The target, a CENP-V/GFA domain-containing protein from leotiomyceta: MSSMERKKVNGSCHCGFIKYTAIIKINPETGDIKPANRCNCSFCRKMSTTNHHLDGPQDFELISPASADEVATYSGEVKTCPRRFCSKCGVHVWMEGYYEYAGTKHELNVINLATIDQPQEGVDLSKVKPTYSNMLNGQPGPPGDVPFPHGMI

The starting design, a 94-residue minibinder: GLSEEERRRREAERIFRSMYANMSPSERRRLIRLYEKALRNGGSEESLEEMKEFLRFIFFMYAIRQNLLYSEEEFEEKIDLFAEIFMEMYEELQ

Co-folded model of the target and the binder:
């Protein structure tokens, strides 16, 4: 926490249709990026996403295409937080929006860490140590440092 | 020195204050409304259940974002402590 620095990075899908910048939180001594969370829910597992929660919407900038309206979405059960993916190469890139819980809106601004471009100065994704969430039973519980049953490989 | 229980409560207080400071105004209002509802219903453990479920979600998101690793038992204990800490804070502000 106190050792984390905010760093602007470039990211993209595989084919280059989606390009963005984001401000991430990285430990400059170890290269670790936190959070780097892998959830065992069906969506996160099947998209193989490693979720990095940004500090807010101001920390994400779509460079191309010109508007997020040109980027394909998938909403599943949560209609207010569309998942943005490249319809040309299939890569899930980010999600933004909110979901409601107990009558309160909770903003989400999350990138898939795998979409941060490599090589890139000051960022080496091999240094990242993920944490894991268990969302199969629907009740939120503590994250762990190893995968939960039926979770990520 | 402090007892083990006192140490755990002081840690929970530090975490809760950080969590509360990071809540949006609407999240804080929701927590207040849930507690006030519980008070109208007698303040029993059952009447506090909705407030604790809200705190569970807030703590879950906080733990992910802050990379906090807890056992299931520690996680549940902290939720109970968060509720107690909030109730004391609310009463002091009245």
């Amino acid at each position: 926490m106190s050792s984390m620095e905010r760093k602007k990075v470039n990211g993209s899908c595989h084919c280059g249709f989606i390009k963005y910048t984001a401000i991430i939180k990285i430990n400059p001594e170890t290269g670790d990026i936190k959070p780097a969370n892998r959830c065992n829910c069906s969506f996160c597992r099947k998209m193989s996403t490693t979720n990095h929660h940004l500090d807010g919407p101001q920390d994400f900038e779509l460079i191309s295409p010109a508007s997020a309206d040109e980027v394909a979405t998938y909403s599943g059960e949560v209609k207010t937080c569309p998942r943005r993916f490249c319809s040309k190469c299939g890569v899930h890139v980010w999600m933004e929006g909110y979901y409601e819980y107990a009558g309160t809106k909770h903003e989400l601004n999350v990138i898939n860490l795998a979409t941060i471009d490599q090589p890139q100065e000051g960022v080496d994704l091999s240094k990242v140590k993920p944490t894991y969430s268990n969302m199969l039973n629907g009740q939120p519980g503590p994250p762990g440092d190893v995968p939960f049953p039926h979770g990520m490989i | 020195g402090l007892s083990e229980e006192e140490r755990r409560r002081r840690e929970a207080e530090r975490i809760f204050r950080s969590m509360y400071a990071n809540m949006s105004p609407s999240e804080r209002r929701r927590l207040i409304r849930l507690y006030e509802k519980a008070l109208r219903n007698g303040g029993s453990e059952e009447s506090l259940e909705e407030m604790k479920e809200f705190l569970r979600f807030i703590f879950f998101m906080y733990a992910i974002r802050q990379n906090l690793l807890y056992s299931e038992e520690e996680f549940e204990e902290k939720i109970d402590l968060f509720a107690e800490i909030f109730m004391e804070m609310y009463e002091e502000l009245q």

On one side of the site, the target's strands presented Y99, Y101, T104 and H106 around a short turn at A102. These met binder E27 and R30 from helix 2, and F54 and F57 from helix 3. A target loop rich in proline and glycine, Q139 to D145, lay against helix 3, helix 4 and the loop between them. Target K34, N37 and H53 met the binder around the end of helix 3.

All structures and binding outcomes here were predicted by computer, not measured. Each design made substitutions in the template, meaning the best binder so far, and was ranked against it.

## Design 1: Q66N

Q66N left the ranking about where it was. Neither glutamine nor the shorter asparagine made steady contact with the target from this helix 3 position.

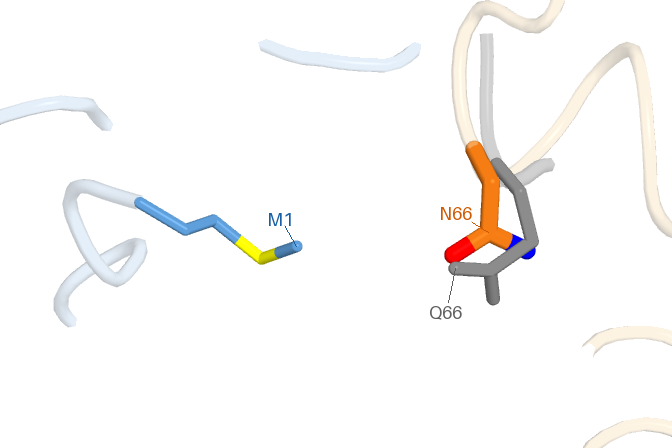
Q66N near target M1, with the old side chain in gray, the new one in orange and the target in blue. Only one of the repeated predictions is pictured each time, with dashes for its possible hydrogen bonds; the text follows the consensus of the predictions, so the two can differ.

## Design 2: I58M

I58M, also in helix 3, ranked about level with the template and was not kept. Isoleucine had only grazed target H106, whereas the longer, flexible methionine packed against it. The fuller contact brought no evident benefit.

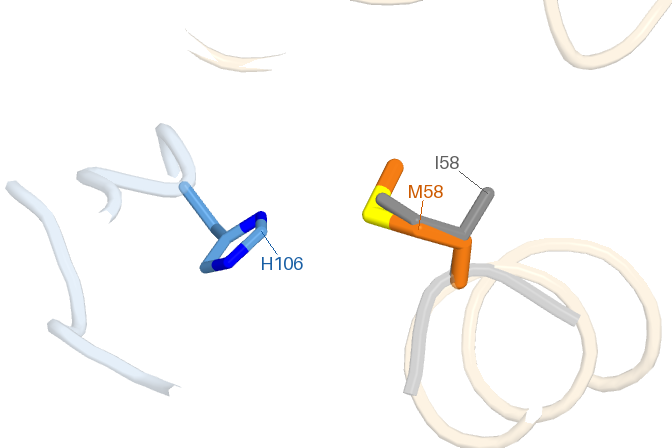
I58M beside target H106.

## Design 3: R30I

With R30I in helix 2, the design ranked worse. Arginine had hydrogen-bonded to the backbone of target A102, and the variant could not be placed reliably. Isoleucine's short, nonpolar side chain cannot make that bond, which may explain the drop.

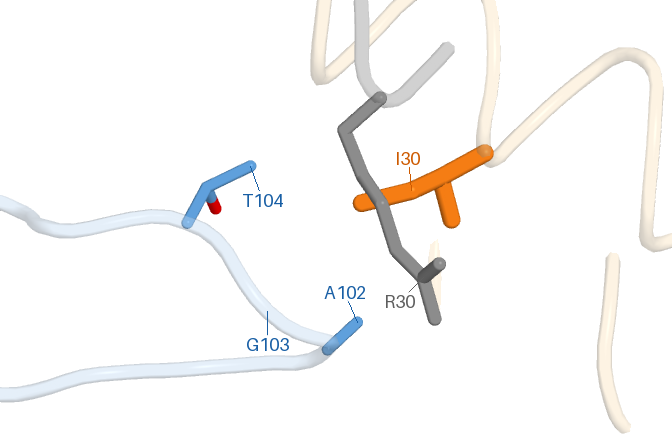
R30I with target A102, G103 and T104.

## Design 4: R65L

R65L made little difference to the ranking, so the template stood. Leucine preserved this helix 3 position's packing on target H53 but lost the hydrogen bond to the backbone of target E107, while binder R30 gained packing on target A102. The lost bond appeared dispensable.

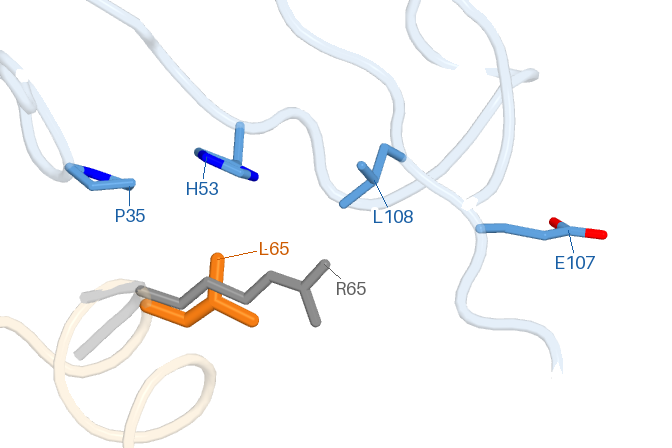
R65L among target P35, H53, E107 and L108.

## Design 5: E72G

E72G ranked worse. Glutamate had rested against target P142, and the variant's position on the target was uncertain. Glycine removes the side chain and also tends to loosen helices, so a less stable helix 4 was one possible cause.

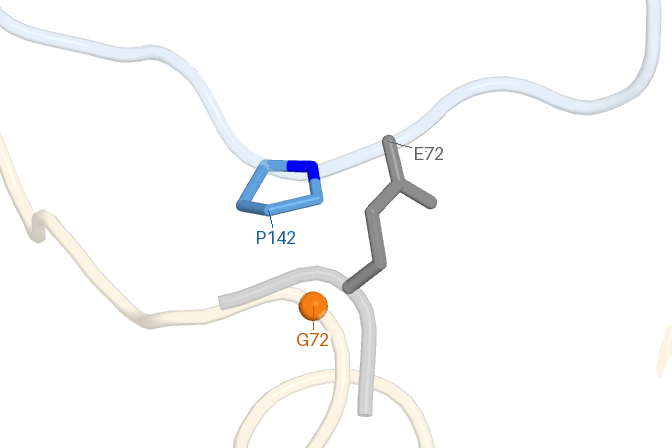
E72G beside target P142.

## Design 6: E53K, Y70I and F75V

Together, E53K, Y70I and F75V ranked about the same as the template and were not carried forward. Binder positions 53, in helix 3, and 70, in the loop, stayed at the fringe of the interface. In helix 4, the smaller V75 held on to target P142 but no longer reached G141.

Helix 3 contacts shifted too. Binder R56 lost its hold on target P140 as binder F57 and M61 gained packing there, and binder F60 traded target M135 for P142. Gains and losses may have cancelled out.

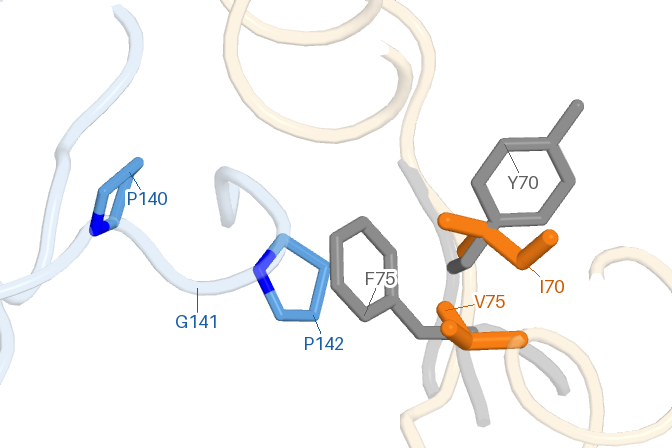
F75V and Y70I with target P140, G141 and P142.

## Design 7: A63L, Y70D and E72V

The combination of A63L, Y70D and E72V ranked worse. In the template, A63 had packed on target P143 and E72 on target P142, with Y70 brushing both prolines. No dependable arrangement emerged for the variant. Crowding by leucine, a charge beside the prolines or valine's poor fit to a helix could each have contributed.

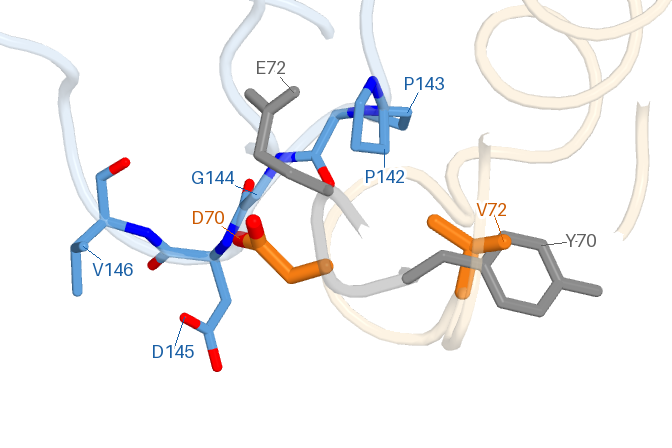
Y70D and E72V, laid onto the template's pose, beside target P142 to V146.

## Design 8: N67R

N67R ranked better and became the template. In the binder loop after helix 3, asparagine had packed only on target K34. Arginine kept that contact, reached target K129 and T131, and formed a salt bridge with target D32. Its length and positive charge probably both helped.

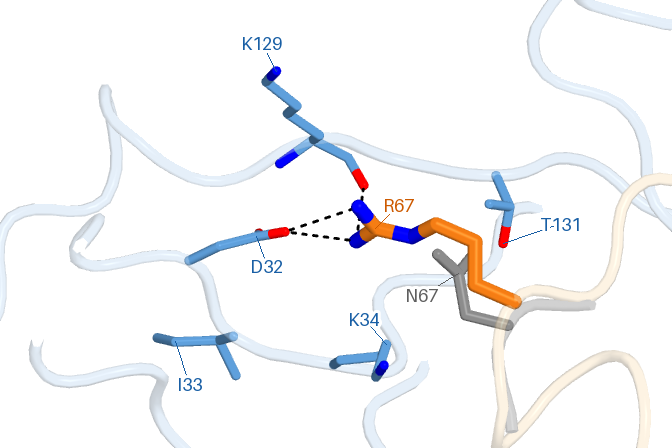
N67R with target D32, I33, K34, K129 and T131.

## Design 9: R56F, F57Y and R65H

Three helix 3 substitutions, R56F, F57Y and R65H, ranked far worse. Binder R56 had packed on target Q139 and P140 and hydrogen-bonded to the P140 backbone. Binder F57 had sat against target Y99, Y101 and H106, and binder R65 against target H53.

The variant had no trustworthy placement. Losing arginine's bond or pushing a hydroxyl into the aromatic cluster might have hurt, but the effects could not be separated.

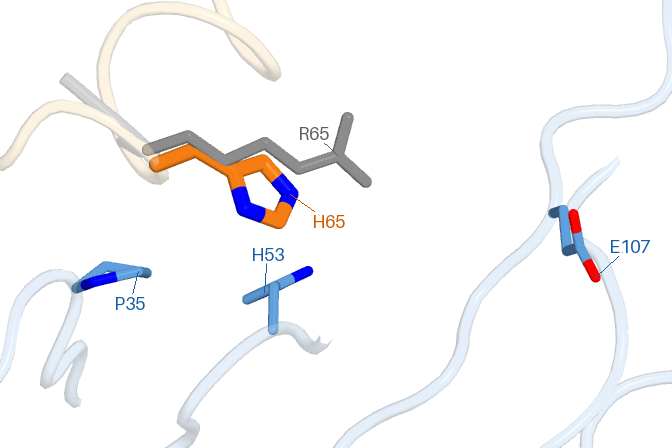
R65H, laid onto the template's pose, near target P35, H53 and E107.

## Design 10: Y70L

The ranking hardly moved with Y70L, and the template kept its tyrosine. Both side chains only skimmed target P142 and P143, suggesting a tolerant loop position. Elsewhere, binder E53 lost a hydrogen bond to target Q139 and binder F60 lost contact with target S133, at no apparent cost.

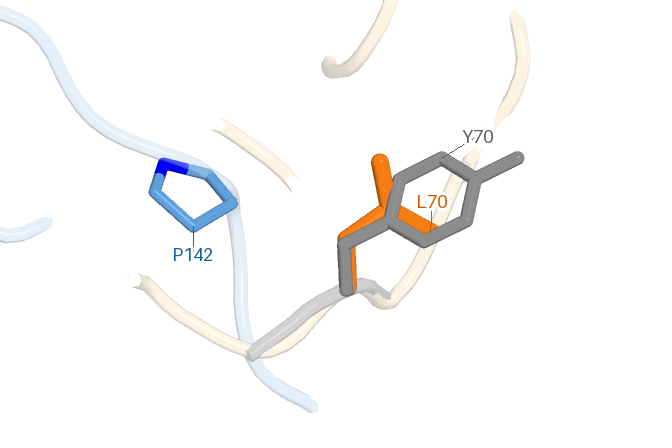
Y70L beside target P142.

## Design 11: R56E, F60A and R67E

A design carrying R56E, F60A and R67E ranked worse. Binder E56 made no steady contact where arginine had held target Q139 and P140. The small A60 still met target P140 and G141 but fell short of S133 and M135. Binder E67 gained a salt bridge to target K34 and a hydrogen bond to the target's A36 backbone, yet put a negative charge near target D32. Repulsion and lost packing plausibly outweighed the gains.

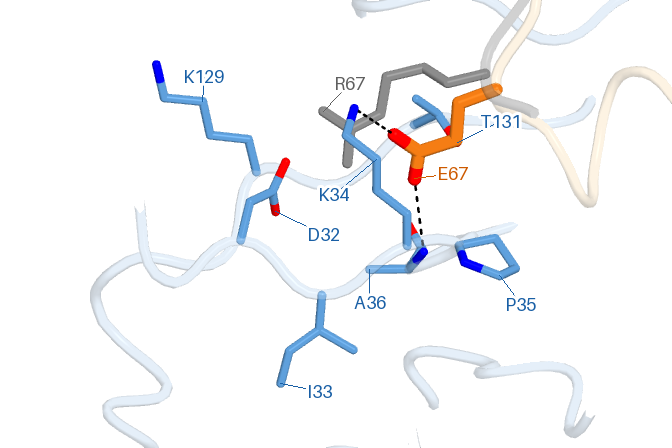
R67E with target D32 to A36, K129 and T131.

## Design 12: F54Q

F54Q ranked better, joining N67R in the template. From helix 3, phenylalanine had packed on target A102, T104 and H106. Glutamine instead hydrogen-bonded to target T104 and the backbones of Y101 and A102, suggesting that this turn suited an amide, which can both donate and accept hydrogen bonds.

Binder F57, M61 and I64 also gained packing, while binder R30 and E53 lost hydrogen bonds to target A102 and Q139, respectively.

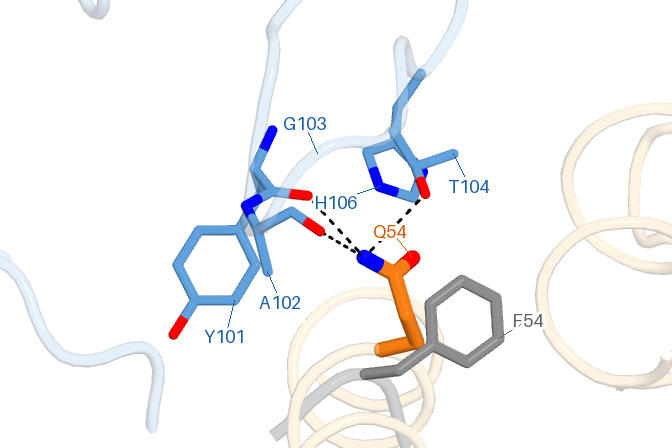
F54Q with target Y101 to T104 and H106.

## Design 13: R67F

With R67F, the design ranked far worse. Arginine had supplied the salt bridge to target D32, packing on K34 and T131, and a hydrogen bond to the K129 backbone. The variant's contacts were uncertain, but a phenyl ring can make neither polar interaction, so bulk alone seemed insufficient here.

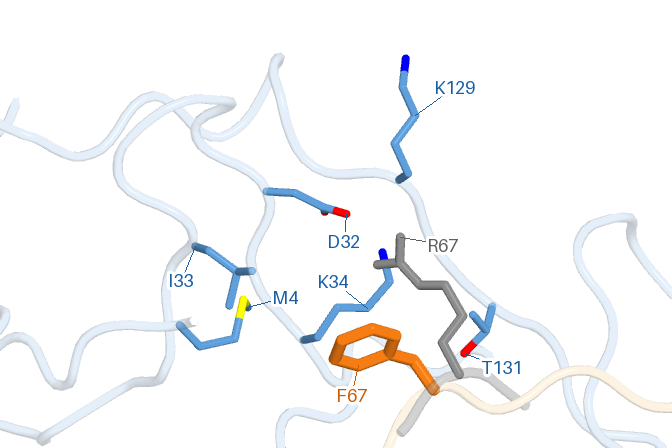
R67F near target D32, K34, K129 and T131.

## Design 14: Q54M, F57Q and E72F

Combining Q54M, F57Q and E72F produced a design that ranked far worse. Methionine lacked the amide that had bonded to the target's turn, glutamine removed the ring that had met target Y99, Y101, H106 and P140, and phenylalanine added bulk where glutamate had touched target P142. Without a convincing model of the complex, any of these remained a possible cause.

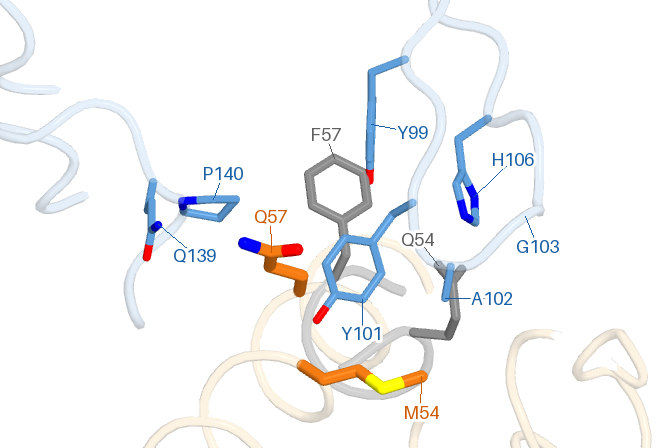
F57Q and Q54M with target Y99, Y101, A102, H106 and P140.

## Design 15: F75Y

F75Y, in helix 4, ranked worse. Tyrosine packed on target G141 and P142 as phenylalanine had, so the local contacts did not explain the result. Losses appeared elsewhere, in the packing of binder R30 on target T104 and binder R56 on target P140.

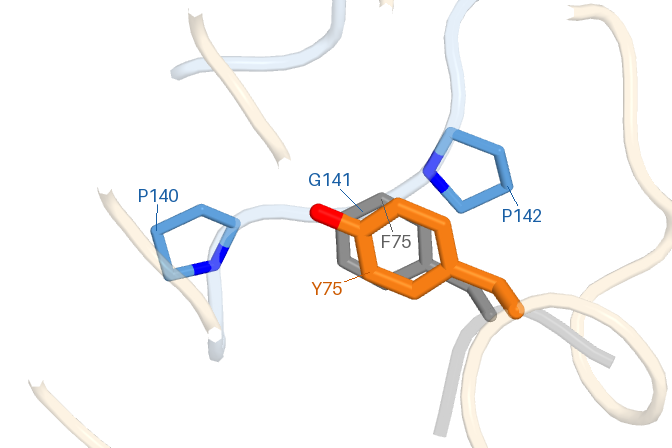
F75Y beside target P140, G141 and P142.

## Design 16: F60M, A63S and E72Q

F60M, A63S and E72Q together ranked better, and all were kept. Methionine retained packing on target M135, P140 and G141 but gave up S133. Serine met target P143 as alanine had, and glutamine only brushed target G141 and P142. Binder M61 also lost contact with target H53. These contacts did not account for the improvement, and no single substitution could be credited.

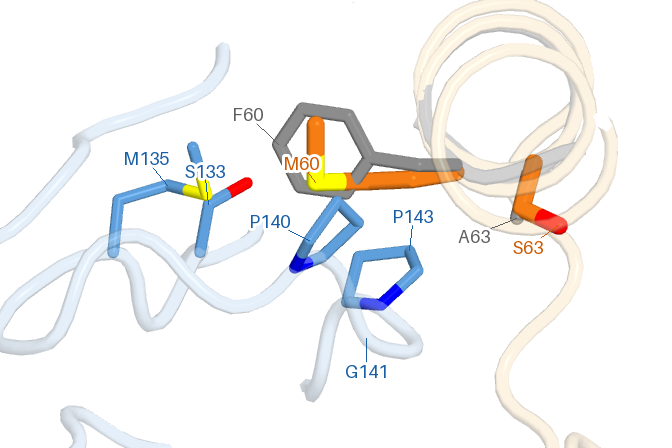
F60M and A63S with target S133, M135, P140, G141 and P143.

## What the predictions favored

Design 16 was the best overall and ranked far better than the start, with a confidently predicted interface. It carried F54Q, F60M, A63S, N67R and E72Q.

Its sequence: GLSEEERRRREAERIFRSMYANMSPSERRRLIRLYEKALRNGGSEESLEEMKEQLRFIFMMYSIRQRLLYSQEEFEEKIDLFAEIFMEMYEELQ

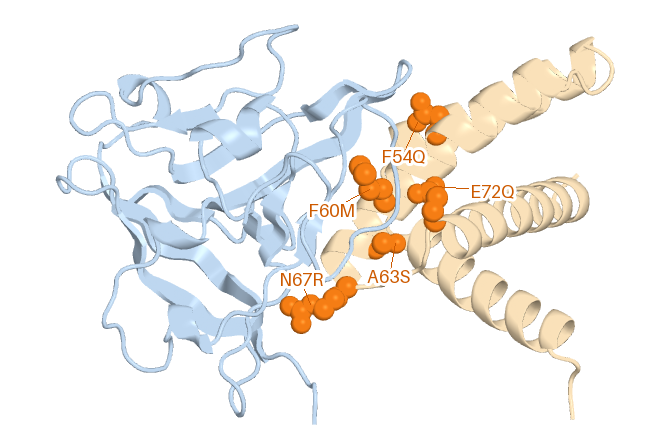
The final complex, with the target in pale blue, the binder in pale orange and side chains that differ from the start as orange spheres.

The predictions most clearly favored two polar binder residues: a long, positive arginine at 67 facing target D32, and a glutamine at 54 bonding to the target's Y101 to T104 turn. Arginine at binder position 30, reaching the same turn, was preferred over isoleucine.

Nonpolar packing carried much of the rest. Binder F57 met the target's aromatic cluster, while binder M60, I64, L69 and F75 lined its proline-rich loop, though only position 75 among these was tested alone. The best design also had a small residue at 63 and a polar, helix-friendly one at 72. Binder positions 58, 65, 66 and 70 tolerated the single substitutions tried.

The predictions argued against phenylalanine at 67, glycine at 72 and tyrosine at 75. Less certainly, because the evidence came from combined substitutions, they also disfavored a negative charge at 67, alanine at 60, and replacing binder R56 or F57.